# Antibody Fv variants against a TrfB domain protein

The target is a bacterial TrfB transcriptional repressor protein domain-containing protein.

Target sequence: MTAEQYDALVKLMRGSPDSAGNLAARRVLVDGVSKAEAGRETGASRSTVHLTVKRYIEGYELMKKVFSS

Starting Fv, with VH and VL each numbered sequentially: VH: EVQLVQSGAEVKKPGASVKVSCKASGYTFTDYYMHWVRQAPGQGLEWIGYIEPDDGDTTYARKFQGRVTMTADTSTSTVYMELSSLRSEDTAVYYCARTVTRMPGDLAYWGQGTLVTVSS VL: DVQVTQSPSSLSASVGDRVTITCRSSQSNSSLKLFIDISWYLHKPGKAPQLLIYEDSNRASGVPDRFSGSGSGTDFTLTISSLQPEDFATYYCQQHLGGILTFGQGTKVEIK

Computed backbone of the complex, before any changes:
């Protein structure tokens, strides 16, 4: 996922780009950092990192499916 | 070094079930999706489904819905695929494969394959 | 259901030839397909498939630069600029869409 794609997803899904969860998810999805490392960098809990990453993966895949059909 | 090591070959009768294991090493098991793909003799590659090991969520191809179950054991870094109600056309080499990125998509690392033979 | 069609189904070529394989998605409105991702795999009998190209044009680690991928609309292309002896294999394209993977039927590249 590109930085531009991630940032657009956060905006469209009305996420909080400065939250610990979103900062962590950006590190995972854009920069390829492990979920554990992203949690340590941001102070986000393991469950928060997992759920936030999953939220934006699912959003990306839904948009991809809708705009593909 | 990323490695995916699968369980050994299986011979089954029609109507039975098979459970194939895939043990992962060399990376954080819960960070990536694990897929299963098969190839029957003389056929192309066929996608079966995937599991997200971190929460156990699964997605199956429509053809396999109702016959396949995937599970993950995070304590052993192992994914399992169980296929039930076996038929002769289920004879194939079954591969586990891990994604390139954290996205559920392109398959960079493959297990050695497990031959499942279904014969009467 | 999405279908992915490869062309040709087989071809014969010599070492040093330029080889082109095409992959087409069955999407109904292809001009709006900004998120279609195509991967390319090499497969030899008795071996696991090997990823060559992912996300349309990115070369996987360790893949020689004679392999390149490109896409236009619903048409995606794998090019081998100069075929080598180790490149005789079956090639698969694969679409990833909405968490669903769909493989093409394969293209067998044989020695002429």
């Amino acid at each position: 996922m590109t930085a531009e794609q991630y940032d657009a997803l956060v905006k469209l899904m009305r996420g909080s780009p400065d939250s610990a969860g979103n900062l962590a998810a950006r590190r995972v999805l854009v920069d390829g950092v492990s979920k554990a490392e992203a949690g340590r960098e941001t102070g986000a809990s393991r469950s928060t990192v997992h759920l936030t990453v999953k939220r934006y993966i699912e959003g990306y895949e839904l948009m991809k499916k809708v705009f593909s059909s | 070094e990323v490695q995916l090591v699968q369980s050994g070959a299986e011979v089954k009768k029609p109507g039975a079930s098979v459970k194939v294991s895939c043990k992962a090493s060399g990376y954080t098991f819960t960070d990536y999706y694990m897929h299963w793909v098969r190839q029957a003799p003389g056929q192309g590659l066929e996608w079966i489904g995937y599991i997200e090991p971190d929460d156990g969520d699964t997605t199956y191809a429509r053809k396999f819905q109702g016959r396949v179950t995937m599970t993950a054991d995070t304590s052993t870094s192992t994914v399992y695929m169980e296929l039930s109600s076996l038929r002769s056309e289920d004879t194939a080499v079954y591969y586990c494969a891990r994604t390139v990125t954290r996205m559920p998509g392109d398959l960079a690392y493959w297990g050695q394959g497990t031959l499942v033979t279904v014969s009467s | 259901d999405v279908q992915v069609t490869q062309s040709p189904s087989s071809l014969s070529a010599s070492v040093g030839d330029r080889v082109t394989i095409t992959c087409r998605s069955s999407q109904s409105n292809s001009s709006l397909k900004l998120f279609i991702d195509i991967s390319w795999y090499l497969h030899k009998p008795g071996k696991a498939p090997q990823l060559l190209i992912y996300e349309d044009s990115n070369r996987a680690s360790g893949v020689p630069d004679r392999f390149s991928g490109s896409g236009s609309g619903t048409d995606f292309t794998l090019t081998i600029s100069s075929l080598q002896p180790e490149d005789f294999a079956t090639y698969y394209c694969q679409q990833h869409l909405g968490g669903i993977l769909t493989f093409g039927q394969g293209t067998k590249v044989e020695i002429k």

Every structure here is predicted, and every binding outcome is computed from the modelled interface rather than measured.

1. What happens when the starting Fv, the first parent, takes VH E52->Q and VL F35->L? Predicted affinity falls, and the parent stays. VH E52 forms a salt bridge with target K54, while VL F35 rests against target Y60, K64 and F67. The candidate cannot be placed reliably, so its contacts are unknown. Losing the charge, the aromatic ring or both could be responsible.

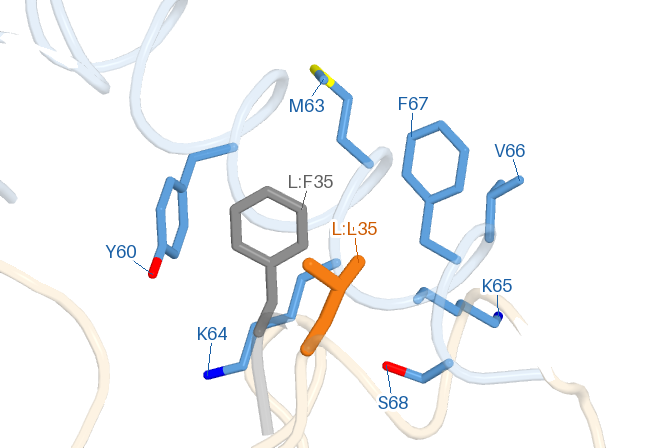
VL F35->L, overlaid on the parent's pose near target Y60, K64 and F67, with the old side chain gray, the new one orange and target residues blue. In every panel, a dashed line is a polar contact in that particular model; the discussion ignores those that don't recur across predictions.

2. How does the parent respond to VH D31->N with VH R102->A? The pair is predicted to be harmful and is dropped. VH D31 lies against target S34, and VH R102 in CDR-H3 touches target V28 and hydrogen-bonds to the backbone of target G32 and V33. No dependable pose emerges, but alanine cannot make side-chain hydrogen bonds, which may contribute.

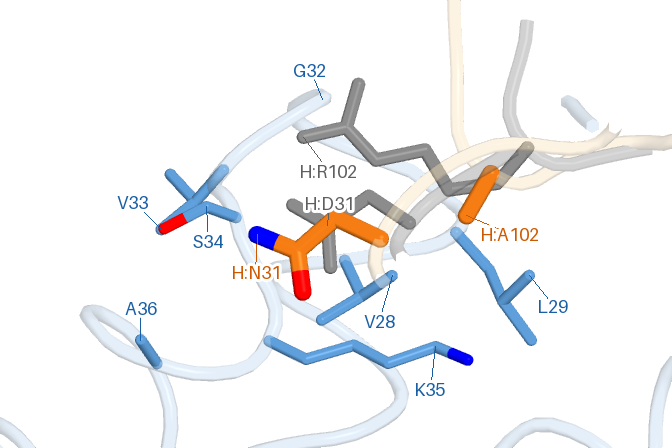
VH R102->A and VH D31->N beside target V28, G32, V33 and S34.

3. What about VH D54->R together with VL G98->Y? This candidate is predicted to bind more weakly, leaving the parent in place. VH D54 pairs with target K35 and R46 and hydrogen-bonds to target H50, while the VL G98 backbone bonds to target E61. The new arrangement is uncertain. Arginine would plausibly be repelled by that basic patch, and tyrosine may not fit where glycine sits.

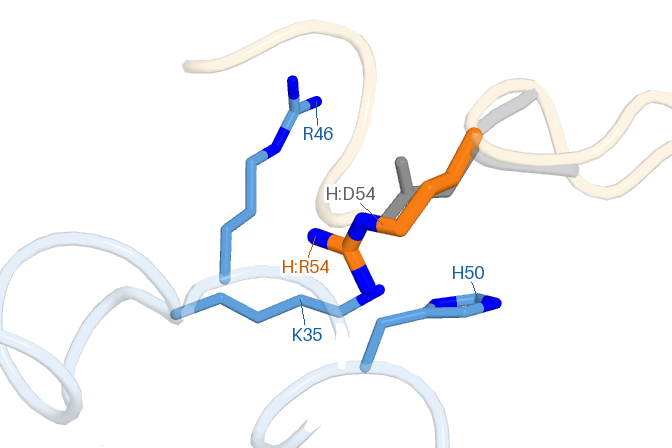
VH D54->R, overlaid on the parent's pose, with target K35, R46 and H50.

4. Does VL H96->F, alone in CDR-L3, make a difference? Predicted affinity rises, and this candidate becomes the parent. Phenylalanine keeps histidine's backbone hydrogen bond to target K64 and adds contact with target E61, suggesting that the larger, nonpolar ring fills this spot better. Neighbors shift too: for example, VL L32 meets target F67, while VL F35 leaves target Y60.

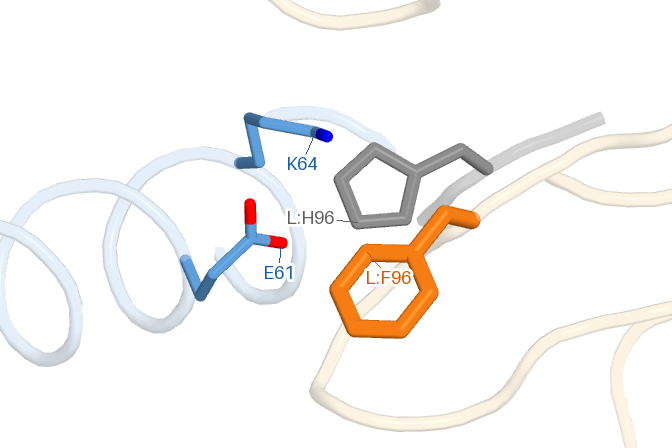
VL H96->F next to target E61 and K64.

5. Suppose VL F96->R comes next, along with VL D37->E: what follows? Predicted affinity falls sharply, so neither is kept. In the parent, VL D37 forms a salt bridge with target K64, and VL F96 sits against target E61. The candidate has no trustworthy pose. Arginine might pair with that glutamate, but it also brings positive charge near target K64, and the longer acid may misalign the salt bridge.

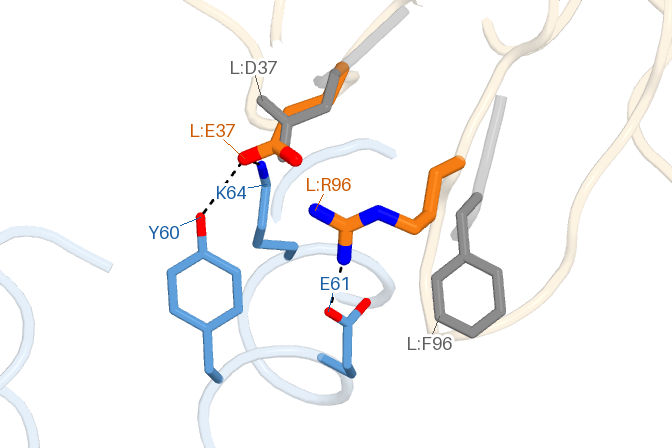
VL D37->E and VL F96->R with target Y60, E61 and K64.

6. Where do VH E52->D and VL N29->S lead? The candidate is predicted to bind more tightly and takes over as parent. The shorter VH D52 keeps the salt bridge to target K54 but no longer touches target H50, and VH T30 gains a hydrogen bond to target R46. VL position 29 has no lasting contact before or after. Aspartate may let the VH loops settle better, though neither substitution is tested alone.

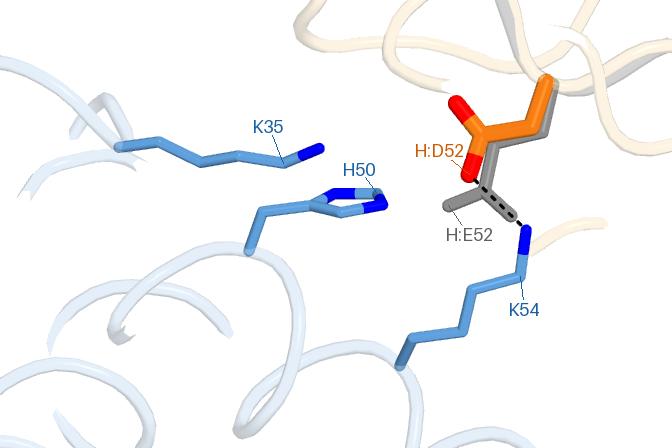
VH E52->D among target K35, H50 and K54.

7. How do VL L34->F and VL I36->L, both in CDR-L1, fare? Together they are predicted to be helpful, and both carry forward. VL L34 touches target F67, whereas VL F34 lies against target Q5 and bonds to it through the backbone. VL position 36, previously without a stable contact, gains a backbone hydrogen bond to target Y60. The loop seems to reseat itself, offsetting the lost salt bridge between VL D37 and target K64.

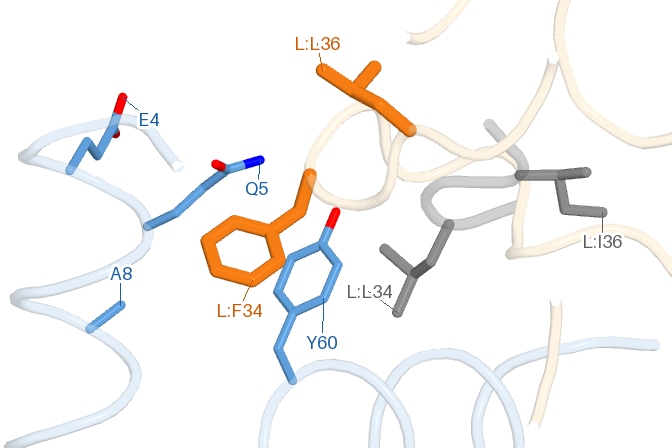
VL L34->F and VL I36->L near target Q5, A8 and Y60, with the old binder overlaid on the new pose.

8. What is the effect of VH M103->I plus VL D56->N? Binding is predicted to be far weaker, and the parent stands. VH M103 nestles among target M1, I57 and Y60; isoleucine loses target I57. The bond from VL L36 to target Y60 also goes, along with VL contacts at target K64 and S68. VL position 56 has no persistent contact in either form, so the likelier cause is that branched isoleucine lacks methionine's flexible reach.

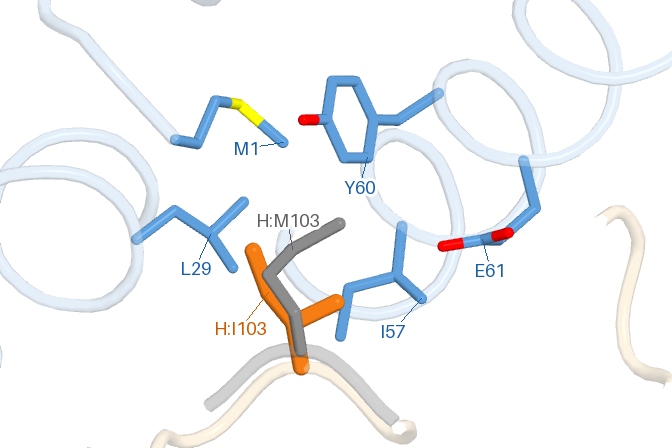
VH M103->I facing target M1, I57 and Y60.

9. What if tyrosine enters both CDR3 loops, as VH P104->Y and VL L97->Y? Predicted affinity drops steeply, and the candidate is set aside. VH P104 contacts target I57, and VL L97 lies along target K64, K65 and S68. The model cannot settle on a placement for the candidate. The bulky rings may crowd the target helix, and removing proline may loosen CDR-H3.

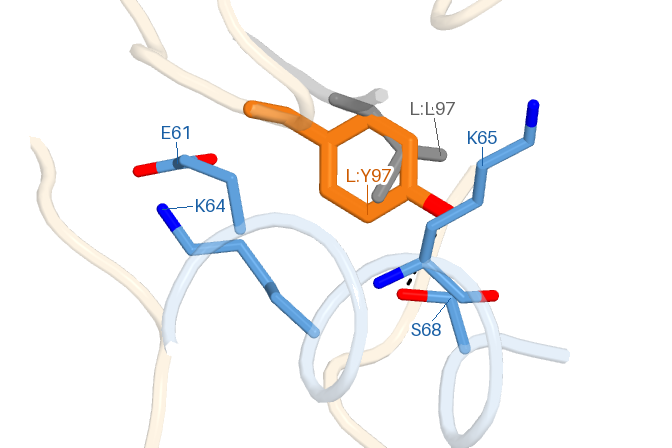
VL L97->Y alongside target K64, K65 and S68.

10. How does VH D55->T combine with VH R102->Y? The combination is predicted to be very harmful and is not retained. At VH position 55, a hydrogen bond replaces the salt bridge to target K54. VH Y102 spreads over target V28 and G32 through S34, bonding to the backbone of target S34 instead of G32 and V33. Meanwhile VH T30 and D31 lose their bonds to target K35. The ring may displace CDR-H1, and the missing charge may add to the cost.

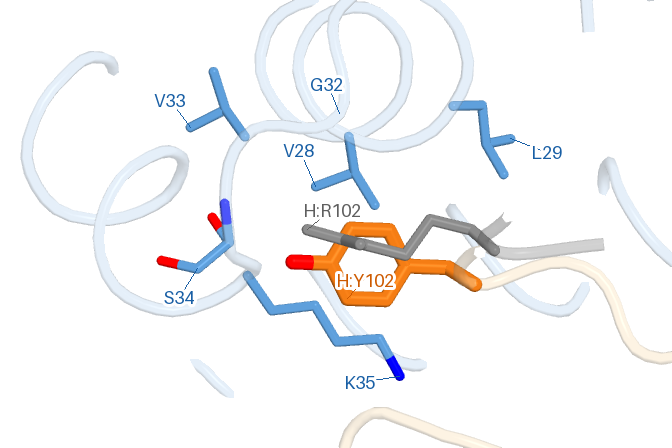
VH R102->Y with target V28, G32, V33, S34 and K35.

11. And what of VH R102->Q with VL L36->D? Predicted affinity rises, making this the new parent. VH Q102 gives up target G32 but still touches target V28 and bonds to the backbone of target V33. VL D36 now bonds to target Y60 through its side chain and to target K64 through its backbone, while VL Q27 and S29 reach target S68. The added VL contacts may explain the gain, as may less positive charge near target K35.

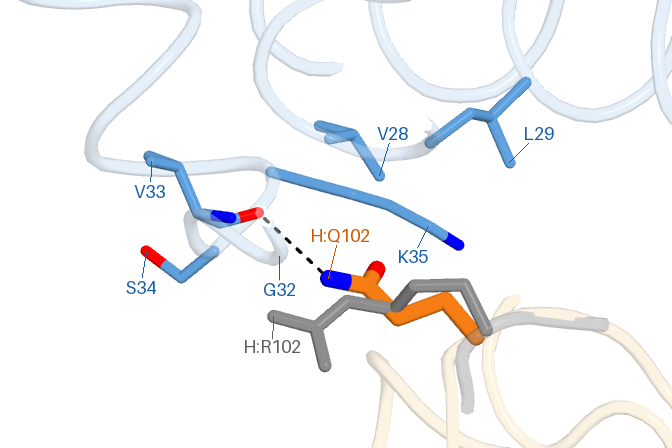
VH R102->Q near target V28, G32 and V33.

12. What comes of VL F34->V and VL F96->N? The candidate is predicted to bind much more weakly, so both phenylalanines stay. VL V34 still touches target Q5 but loses the backbone bond to it and the contact with target A8. VL N96 keeps its backbone bond to target K64 but no longer covers target E61. Candidate 4 suggests that the ring at VL position 96 matters, although the shares of this loss cannot be separated.

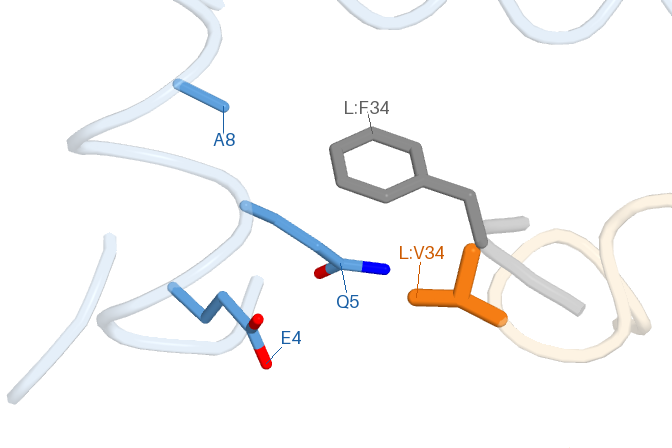
VL F34->V beside target E4, Q5 and A8.

13. Does VL S29->N on its own change the picture? Predicted affinity is about level, and the parent is retained. Serine sits against target K64 and S68, while asparagine only grazes target F67 and S68. VL D36 switches to a backbone bond with target Y60, and VL D37 loses its salt bridge to target K64. The contacts do not explain why these losses cost so little.

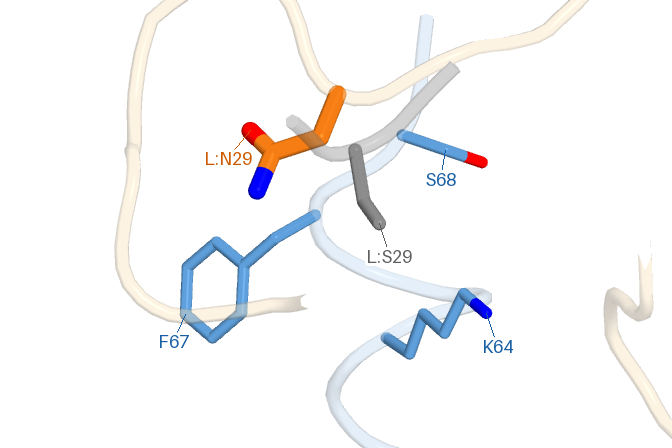
VL S29->N with target K64, F67 and S68.

14. How about VL S29->P paired with VL F34->L? The pair is predicted to be harmless but offers no gain, so the parent remains. Proline keeps contact with target K64 and lets go of target S68. Leucine loses the ring's contact with target Q5 and A8 yet preserves the backbone bond to target Q5. That bond may matter more than an aromatic side chain here.

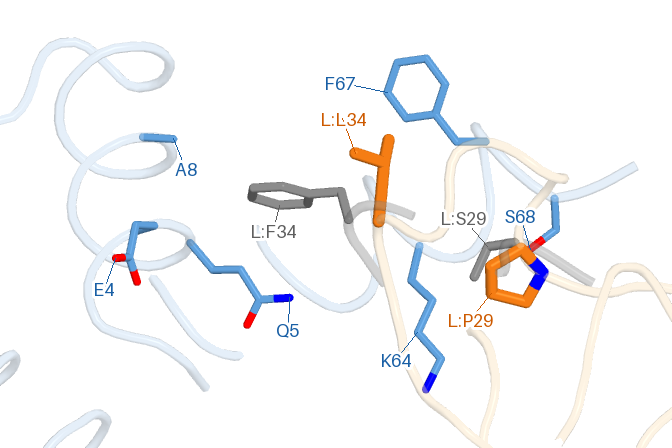
VL S29->P and VL F34->L near target Q5, A8, K64 and S68.

15. What do VH D31->L and VL F35->T bring? Predicted affinity falls a long way, and neither is adopted. VH D31 touches target S34 and bonds to the backbone of target K35, whereas leucine merely leans on that lysine. VL F35 covers target Y60, M63 and K64, but threonine finds no stable partner. New contacts from VH Q102 and VL F34 come with losses at VH T30, Y33 and M103. Either the polar anchor or the ring could be the critical loss.

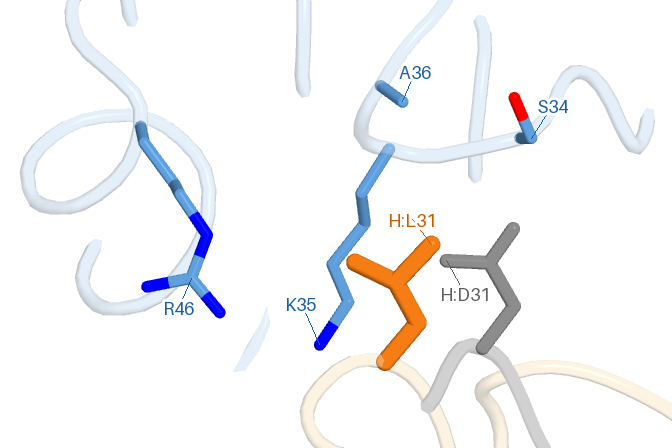
VH D31->L next to target S34, K35 and R46.

The best design overall is candidate 11, which is predicted to bind far more tightly than the start. It carries VH E52->D and R102->Q, with VL N29->S, L34->F, I36->D and H96->F.

Final sequence: VH: EVQLVQSGAEVKKPGASVKVSCKASGYTFTDYYMHWVRQAPGQGLEWIGYIDPDDGDTTYARKFQGRVTMTADTSTSTVYMELSSLRSEDTAVYYCARTVTQMPGDLAYWGQGTLVTVSS VL: DVQVTQSPSSLSASVGDRVTITCRSSQSSSSLKFFDDISWYLHKPGKAPQLLIYEDSNRASGVPDRFSGSGSGTDFTLTISSLQPEDFATYYCQQFLGGILTFGQGTKVEIK

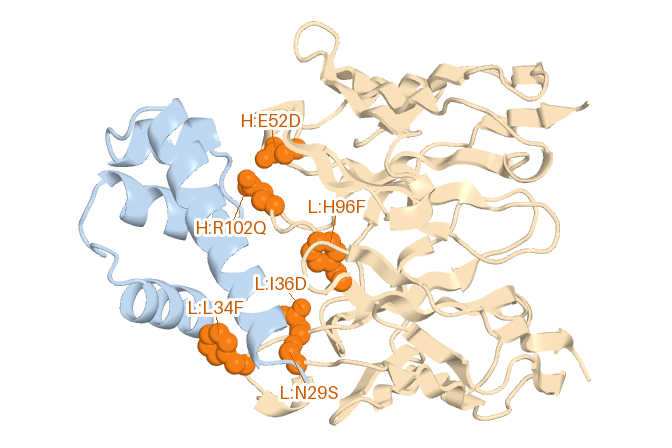
The final complex, with the target pale blue, the binder pale orange and side chains that differ from the start as orange spheres.

On the VH side, the predictions favor short acids facing the target's basic patch of K35, R46, H50 and K54. Aspartates at VH 52, 54, 55 and 57 supply the salt bridges, supported by hydrogen bonds from VH T30 and D31. In CDR-H3, they favor glutamine at VH 102 to reach the backbone of target V33, flexible methionine at VH 103 for target M1, I57 and Y60, and compact proline at VH 104.

On the VL side, the predictions favor phenylalanine at VL 35 and 96 and leucine at VL 97 along the target stretch from Y60 to S68, with aspartates at VL 36 and 37 facing target Y60 and K64. VL 34 accepts phenylalanine or leucine, both of which can keep the backbone bond to target Q5, and VL 29 tolerates serine, asparagine or proline.

The predictions disfavor arginine at VH 54 or VL 96, removing the VH acids, shrinking the rings at VL 35 and 96, isoleucine at VH 103, and tyrosine at VH 102 or 104 or at VL 97 or 98. Most of these preferences are inferred from paired substitutions; only VL H96->F has a predicted gain shown on its own.